Client: How does a binder grip a site where greasy side chains sit among charged ones, partly on a helix and partly along a loop? My target is the UPF0223 protein B1NLA3E_05775 from Bacillales.

Target sequence: MEYQYPIEIDWSTNEIVDVIKFFECVEKGYEKGIDREELMKAYRRFKEIVPGKAQEKKICAEFEETSGFSPYLTVKAGKESNGLKIIKMKKR

Starting minibinder, 67 residues: SEAEEQMFALIEAMVLLLERMKQAGASEEDKKEAYSLIREAVHAYLRGEAASPELLERFERLYRRVQ

This is the structural model for those sequences.
């Protein structure tokens, strides 16, 4: 794998799958675009698993460092879309 | 589907192996391989794909190495 999906061993198997699903949504946002509802659902689940802001920032920073894709900006775009169906991210 | 169930069970086995490896003080190299296997298996799972023979062989090799 060219970049790393963060995994915490404290997570159950279902939680690991759901965290990776969220990061896959972020990737799709930078590639072909991601359905807004799918992205926000994956994000809400990710926040259930990682409710602490410090840990969320660390995990997302690790992903962004190796991938170049920003989970923060992608989720922000989803929150601010005002009804857009597809979130498409621009690389820097 | 049957492929999804098989992949989920495989991921569960990989996670359990990683937990054992961390408790046993496995090398960083072996732990990296376990993380890589889990990521690849979850990717296949999310796409509804079956485990490749290569993925299974890598898992079996790691499992034997850390017995």
């Amino acid at each position: 794998m060219e970049y790393q999906y963060p995994i915490e061993i404290d997570w159950s198997t279902n939680e690991i799958v759901d965290v990776i699903k969220f990061f896959e949504c972020v990737e799709k946002g930078y590639e072909k675009g991601i359905d807004r509802e799918e992205l926000m659902k994956a994000y809400r689940r990710f926040k259930e698993i990682v409710p602490g802001k410090a840990q969320e920032k660390k995990i997302c920073a690790e992903f962004e460092e190796t991938s170049g894709f920003s989970p923060y900006l992608t989720v922000k775009a989803g929150k601010e879309s005002n009804g857009l169906k597809i979130i498409k991210m621009k690389k820097r | 589907s049957e492929a999804e169930e098989q992949m989920f069970a495989l991921i569960e086995a990989m996670v359990l192996l990683l937990e054992r490896m961390k408790q046993a003080g496995a090398s960083e190299e072996d732990k990296k391989e376990a993380y890589s296997l889990i990521r690849e298996a979850v990717h296949a799972y999310l796409r509804g794909e079956a485990a490749s023979p290569e993925l299974l062989e890598r898992f079996e090799r790691l499992y034997r190495r850390v017995q």

Consultant: It has to cover the nonpolar surface without leaving polar groups cut off from water and short of partners. All structures and binding effects here are computed predictions, not measurements, and may be mistaken.

Client: What does Y35→F do on the binder's helix 2?

Consultant: It is expected to leave affinity about the same, so the starting design stays. Tyrosine rests against target I7; phenylalanine keeps that contact and adds target Q4. The hydroxyl appears dispensable.

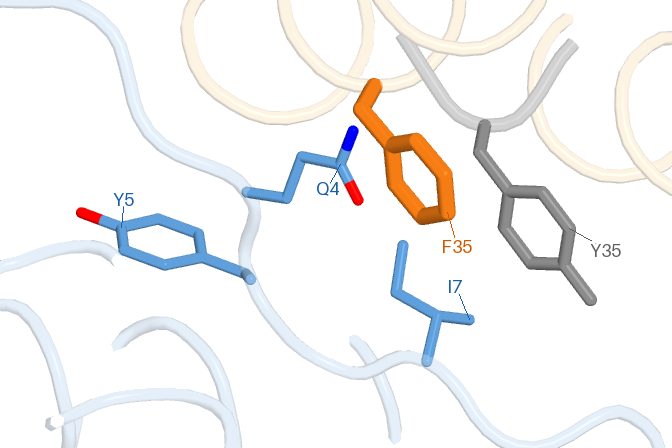
Y35→F beside target Q4, Y5 and I7, with the old side chain gray, the new one orange and target residues blue. Only one of the repeated predictions is pictured each time, with dashes for its possible hydrogen bonds; the description keeps to bonds found in a majority of the models.

Client: And H43→K, on the same helix?

Consultant: This swap is expected to enhance affinity, giving the best design so far. Histidine has no steady partner, whereas lysine lies against target E24 and forms salt bridges with target E24 and E27. A long, positive side chain probably suits this acidic patch, even though binder I11 loses its contact with target T13.

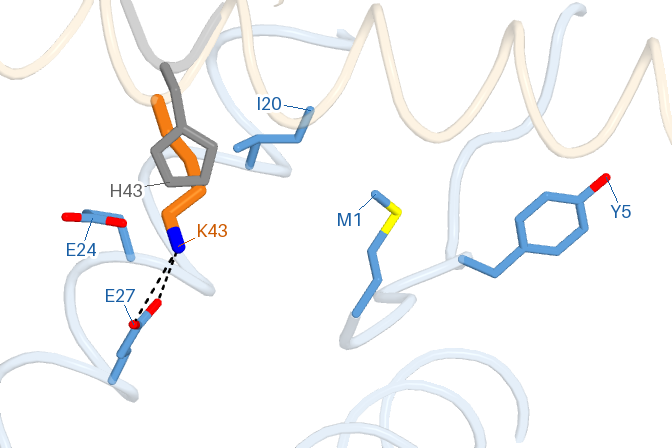
H43→K with target Y5, I20, E24 and E27.

Client: With K43 in place, what about R39→H on helix 2?

Consultant: Enhanced affinity is expected, and the swap is kept. Arginine only grazes target Q4 and I20 in this design. Histidine settles against target Q4, Y5, I7 and I20 and hydrogen-bonds to the Y5 backbone, while binder I11 regains target T13. The closer fit to the loop may explain the gain.

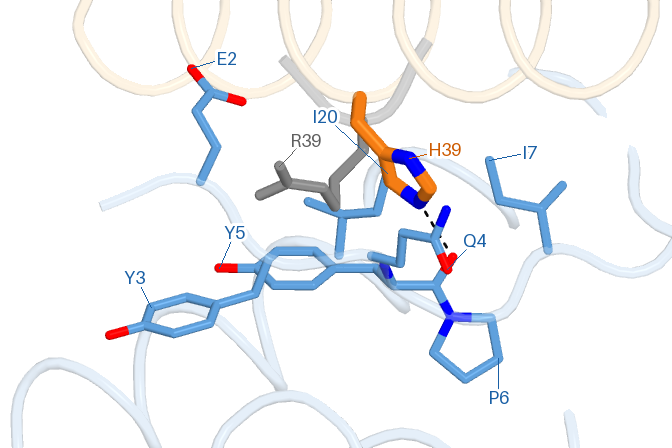
R39→H with target Q4, Y5, I7 and I20.

Client: Suppose E19→R on helix 1 comes with Y35→K and H39→R on helix 2.

Consultant: Together they are expected to enhance affinity, and all three carry forward. Where E19 merely brushes target I9, R19 presses against it and hydrogen-bonds to the backbone of target I9 and W11. K35 keeps tyrosine's contact with target I7 and adds Q4. R39 exchanges histidine's contacts for packing against target Y3 and Y5, hydrogen bonds to the Y3 backbone and to Y5, and a salt bridge with target E27. No single swap can take the credit, so this does not show that arginine beats histidine at 39.

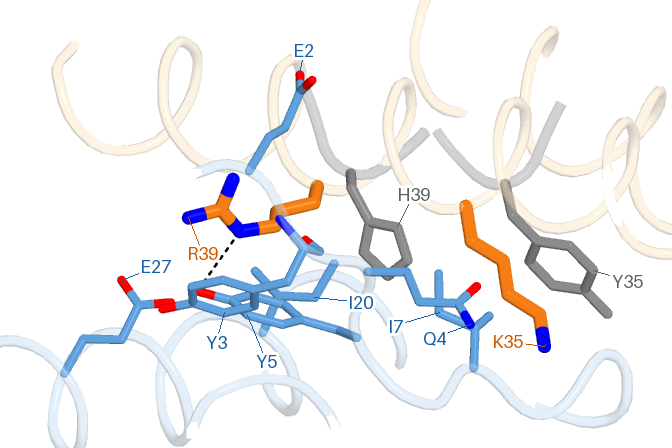
H39→R and Y35→K with target Y3, Q4, Y5, I7 and E27.

Client: How about V15→A and K22→R on helix 1, plus K32→H on helix 2?

Consultant: Predicted affinity hardly moves, and none is kept. Alanine retains little of valine's contact with target I16, and H32 lacks lysine's contact with target Q4. R22 stays against target I9 and adds a hydrogen bond to the target's I7 backbone. Gains and losses may cancel.

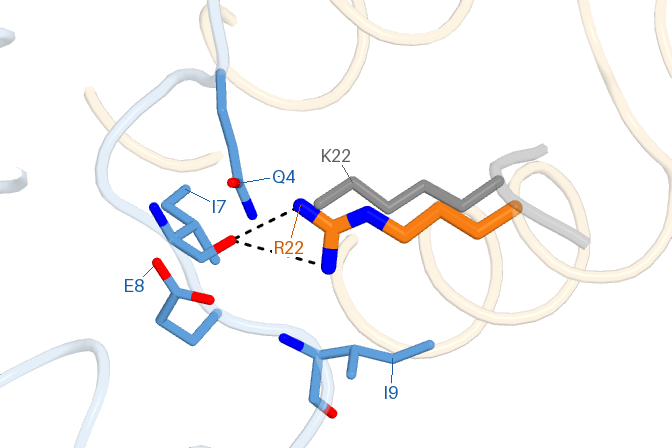
K22→R near target I7, E8 and I9.

Client: What happens with V15→S on helix 1, and V42→Q and L46→D on helix 2?

Consultant: That design is expected to reduce affinity greatly. Beforehand, binder V15 touches target I16, V42 sits on target V17 and I20, and L46 leans on target K21. Afterward, the binder cannot be placed reliably, so its contacts are unknown. Making three nonpolar contacts polar plausibly undermines the interface, but their shares cannot be separated.

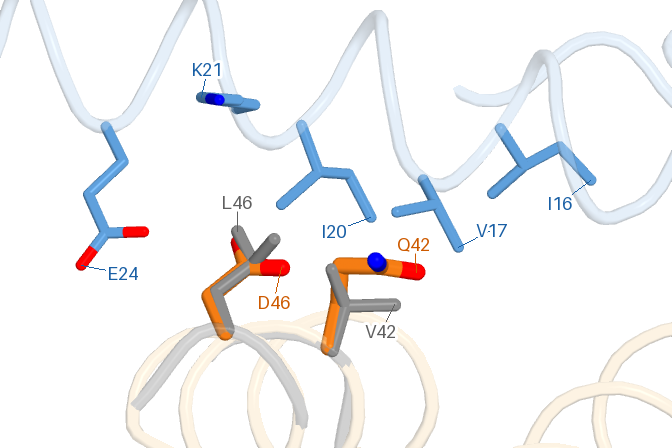
V42→Q and L46→D laid onto the earlier design's pose, with target V17, I20 and K21.

Client: And V42→H alone?

Consultant: A large reduction in affinity is expected, with no trustworthy bound arrangement. Valine's compact hydrocarbon side chain fits against target V17 and I20. A bigger, more polar ring probably matches neither the space nor its chemistry.

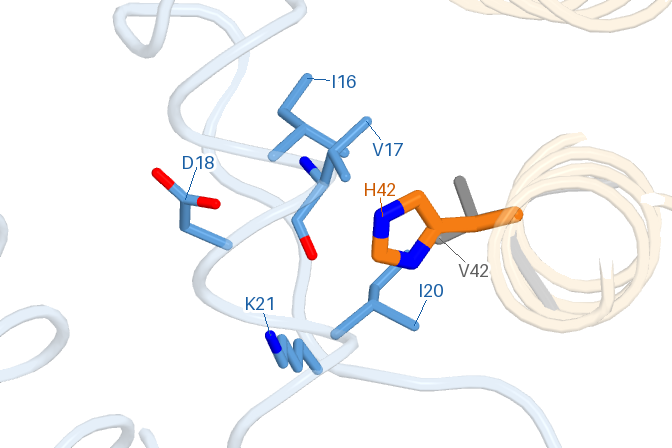
V42→H overlaid on the earlier design's pose, near target V17, I20 and K21.

Client: What about I38→F, a turn away on helix 2?

Consultant: It is expected to reduce affinity sharply. Isoleucine contacts target I7, and phenylalanine reaches target I16 and I20 as well. However, binder K32 loses target Q4 and binder K35 loses target I7. The ring may wedge its neighbors away from the loop, so touching more residues need not mean fitting better.

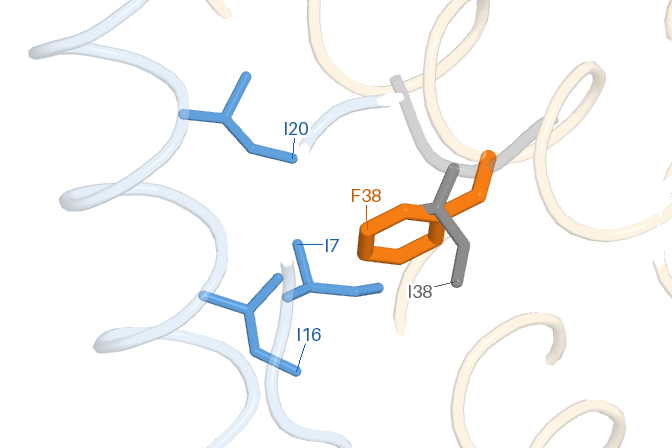
I38→F with target I7, I16 and I20.

Client: How does L46→E fare?

Consultant: Expect much lower affinity. Leucine lies against target K21, while glutamate only skims target V17 and K21, and binder R39 loses its hydrogen bond to the target's Y3 backbone. No salt bridge appears despite the opposite charges. Lysine has a long hydrocarbon stem, and covering it may matter more here than pairing with its charge.

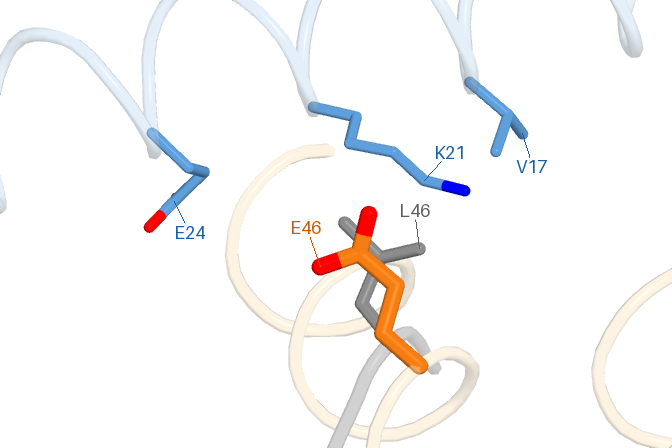
L46→E beside target V17, K21 and E24.

Client: What if K43→E reverses that position's charge?

Consultant: The reversal is expected to reduce affinity substantially, so lysine stays. It rests on target E24 and forms a salt bridge with target E27, whereas glutamate puts a negative charge near both. Repulsion is the likely cause, consistent with the earlier predicted gain from lysine.

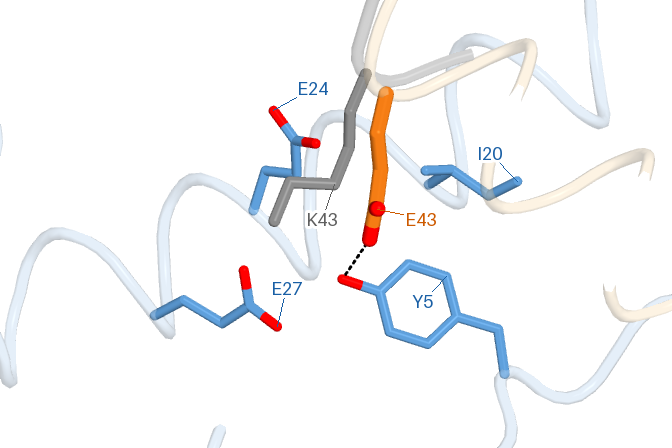
K43→E with target Y5, E24 and E27.

Client: Over on helix 1, what does E12→N do?

Consultant: No appreciable change in affinity is expected, and E12 remains. Glutamate's packing against target T13 gives way to a hydrogen bond from asparagine, while binder R39 loses its bond to the target's Y3 backbone. Either polar residue seems acceptable at 12.

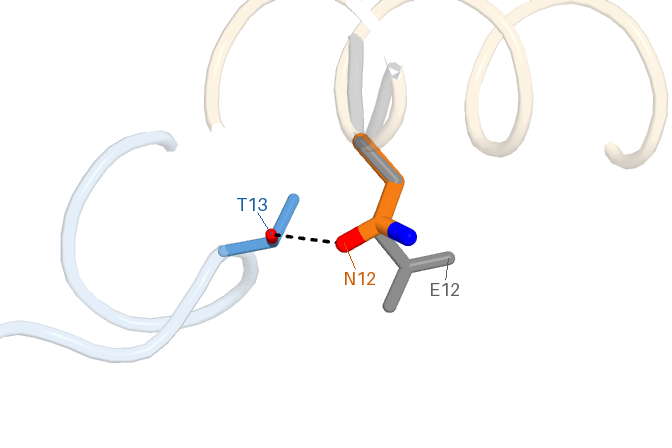
E12→N next to target T13.

Client: And F8→Y, a turn earlier?

Consultant: Affinity is predicted to stay level, so the swap is not adopted. Phenylalanine covers target T13 and N14; tyrosine keeps the T13 contact and hydrogen-bonds to N14. Such a bond may bring little when both partners could otherwise bond to water.

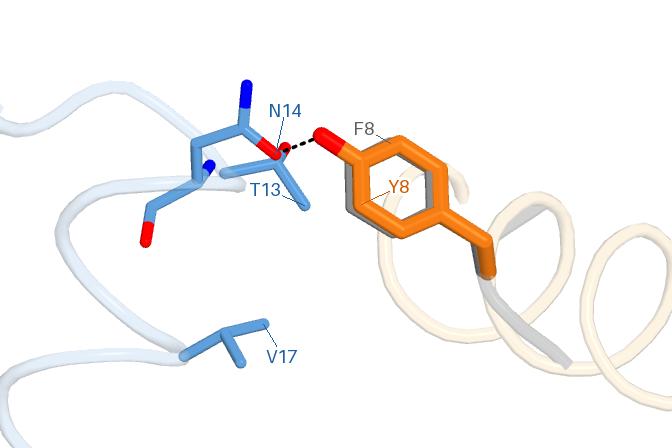
F8→Y with target T13, N14 and V17.

Client: What comes of Y45→K on helix 2?

Consultant: Expected affinity is much like that of the best design so far, which stands. Tyrosine touches target V17, lysine finds no lasting partner, and binder E12 loses its contact with target T13. The ring's contact apparently contributes little.

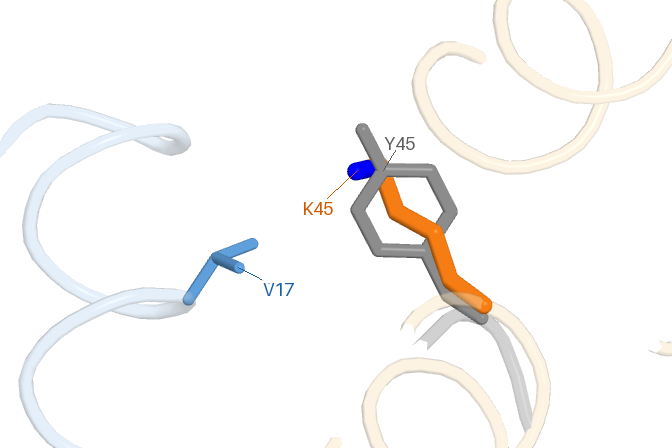
Y45→K near target V17.

Client: What about V42→M?

Consultant: Methionine is expected to reduce affinity severely. In place of valine's fit against target V17 and I20, there is no dependable model of the complex. Since methionine is nonpolar, polarity alone cannot explain the results at 42. Glutamine, histidine and methionine all extend farther than valine and lack its branch near the backbone, suggesting a requirement for size and shape.

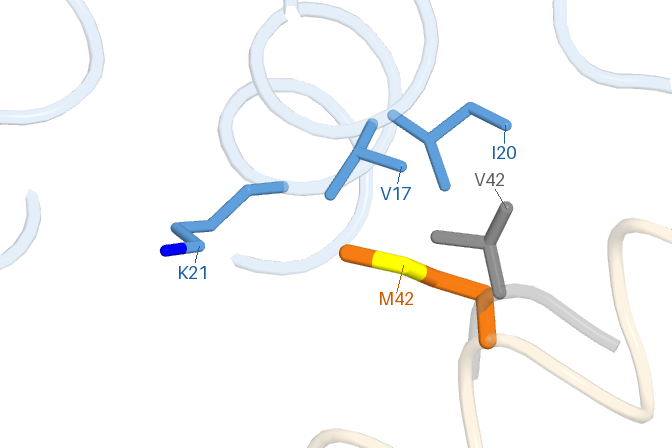
V42→M placed on the earlier design's pose, with target V17, I20 and K21.

Client: Now take K22→W on helix 1 with S36→H and Y45→T on helix 2.

Consultant: The combination is expected to reduce affinity and is set aside. Tryptophan contacts target I9, as lysine does. H36 loses serine's faint contact with target E2 and Q4, and T45 loses tyrosine's with target V17. Binder K32 also parts from target Q4, and binder R39 loses its bond to the target's Y3 backbone. The decline cannot be pinned on one swap.

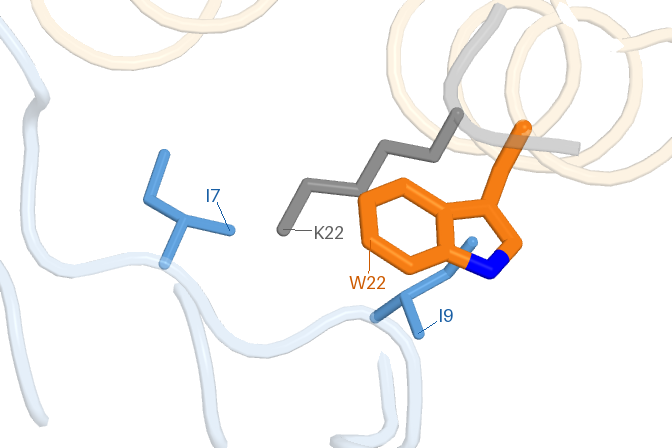
K22→W beside target I7 and I9.

Client: How does E12→L compare?

Consultant: A steep drop in affinity is predicted. Glutamate sits against target T13, which leucine scarcely reaches, but that small difference does not explain so large an effect. Since asparagine is tolerated, the position may prefer a polar side chain.

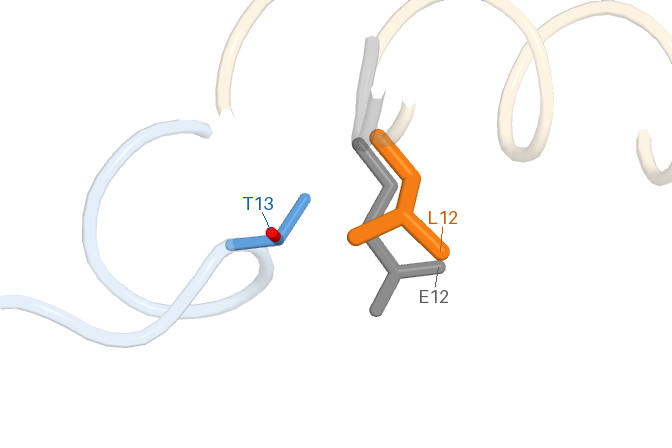
E12→L next to target T13.

Client: And L18→R on helix 1?

Consultant: This swap is expected to enhance affinity greatly, and it is kept. Leucine contacts target I9; arginine lies along target I7 and I9 and hydrogen-bonds to the I7 backbone. Its stem seems to do leucine's job while its tip supplies a polar partner for the loop. Binder S36 also gains a hydrogen bond to target Q4, and binder K43 touches and bonds to target Y5, although packing is lost between binder K35 and target Q4 and between binder R39 and target Y3.

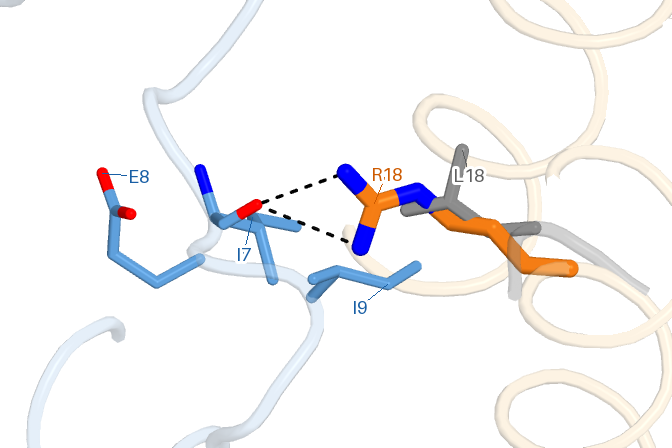
L18→R with target I7, E8 and I9.

Client: Which design is best overall?

Consultant: That one, with far better predicted affinity than the start and a confidently modelled interface. It carries L18→R, E19→R, Y35→K and H43→K, with position 39 back at its original arginine.

Final sequence: SEAEEQMFALIEAMVLLRRRMKQAGASEEDKKEAKSLIREAVKAYLRGEAASPELLERFERLYRRVQ

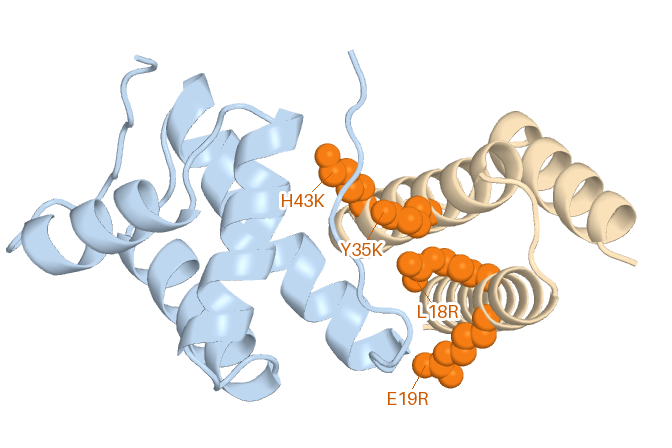
The final complex, with the target pale blue, the binder pale orange and side chains that differ from the start as orange spheres.

Client: So what does this target want from a binder?

Consultant: The predictions favor a closely fitted nonpolar center: binder I38 against target I7, a compact V42 against target V17 and I20, and L46 along target K21. Around it, they favor long, positive side chains. Binder R18 and R19 cover the target loop's isoleucines while bonding to its backbone, with the evidence clearest for R18, since R19 arrives with other swaps. Binder K43 meets the acidic patch at target E24 and E27, and in the final model binder R47 pairs with target E24 and R39 with target E2.

Binder positions 8, 35 and 45 tolerate the single swaps tried, while 12 appears to want a polar residue. The predictions argue against extra bulk at 38 or 42, negative charge at 43 or 46, and leucine at 12.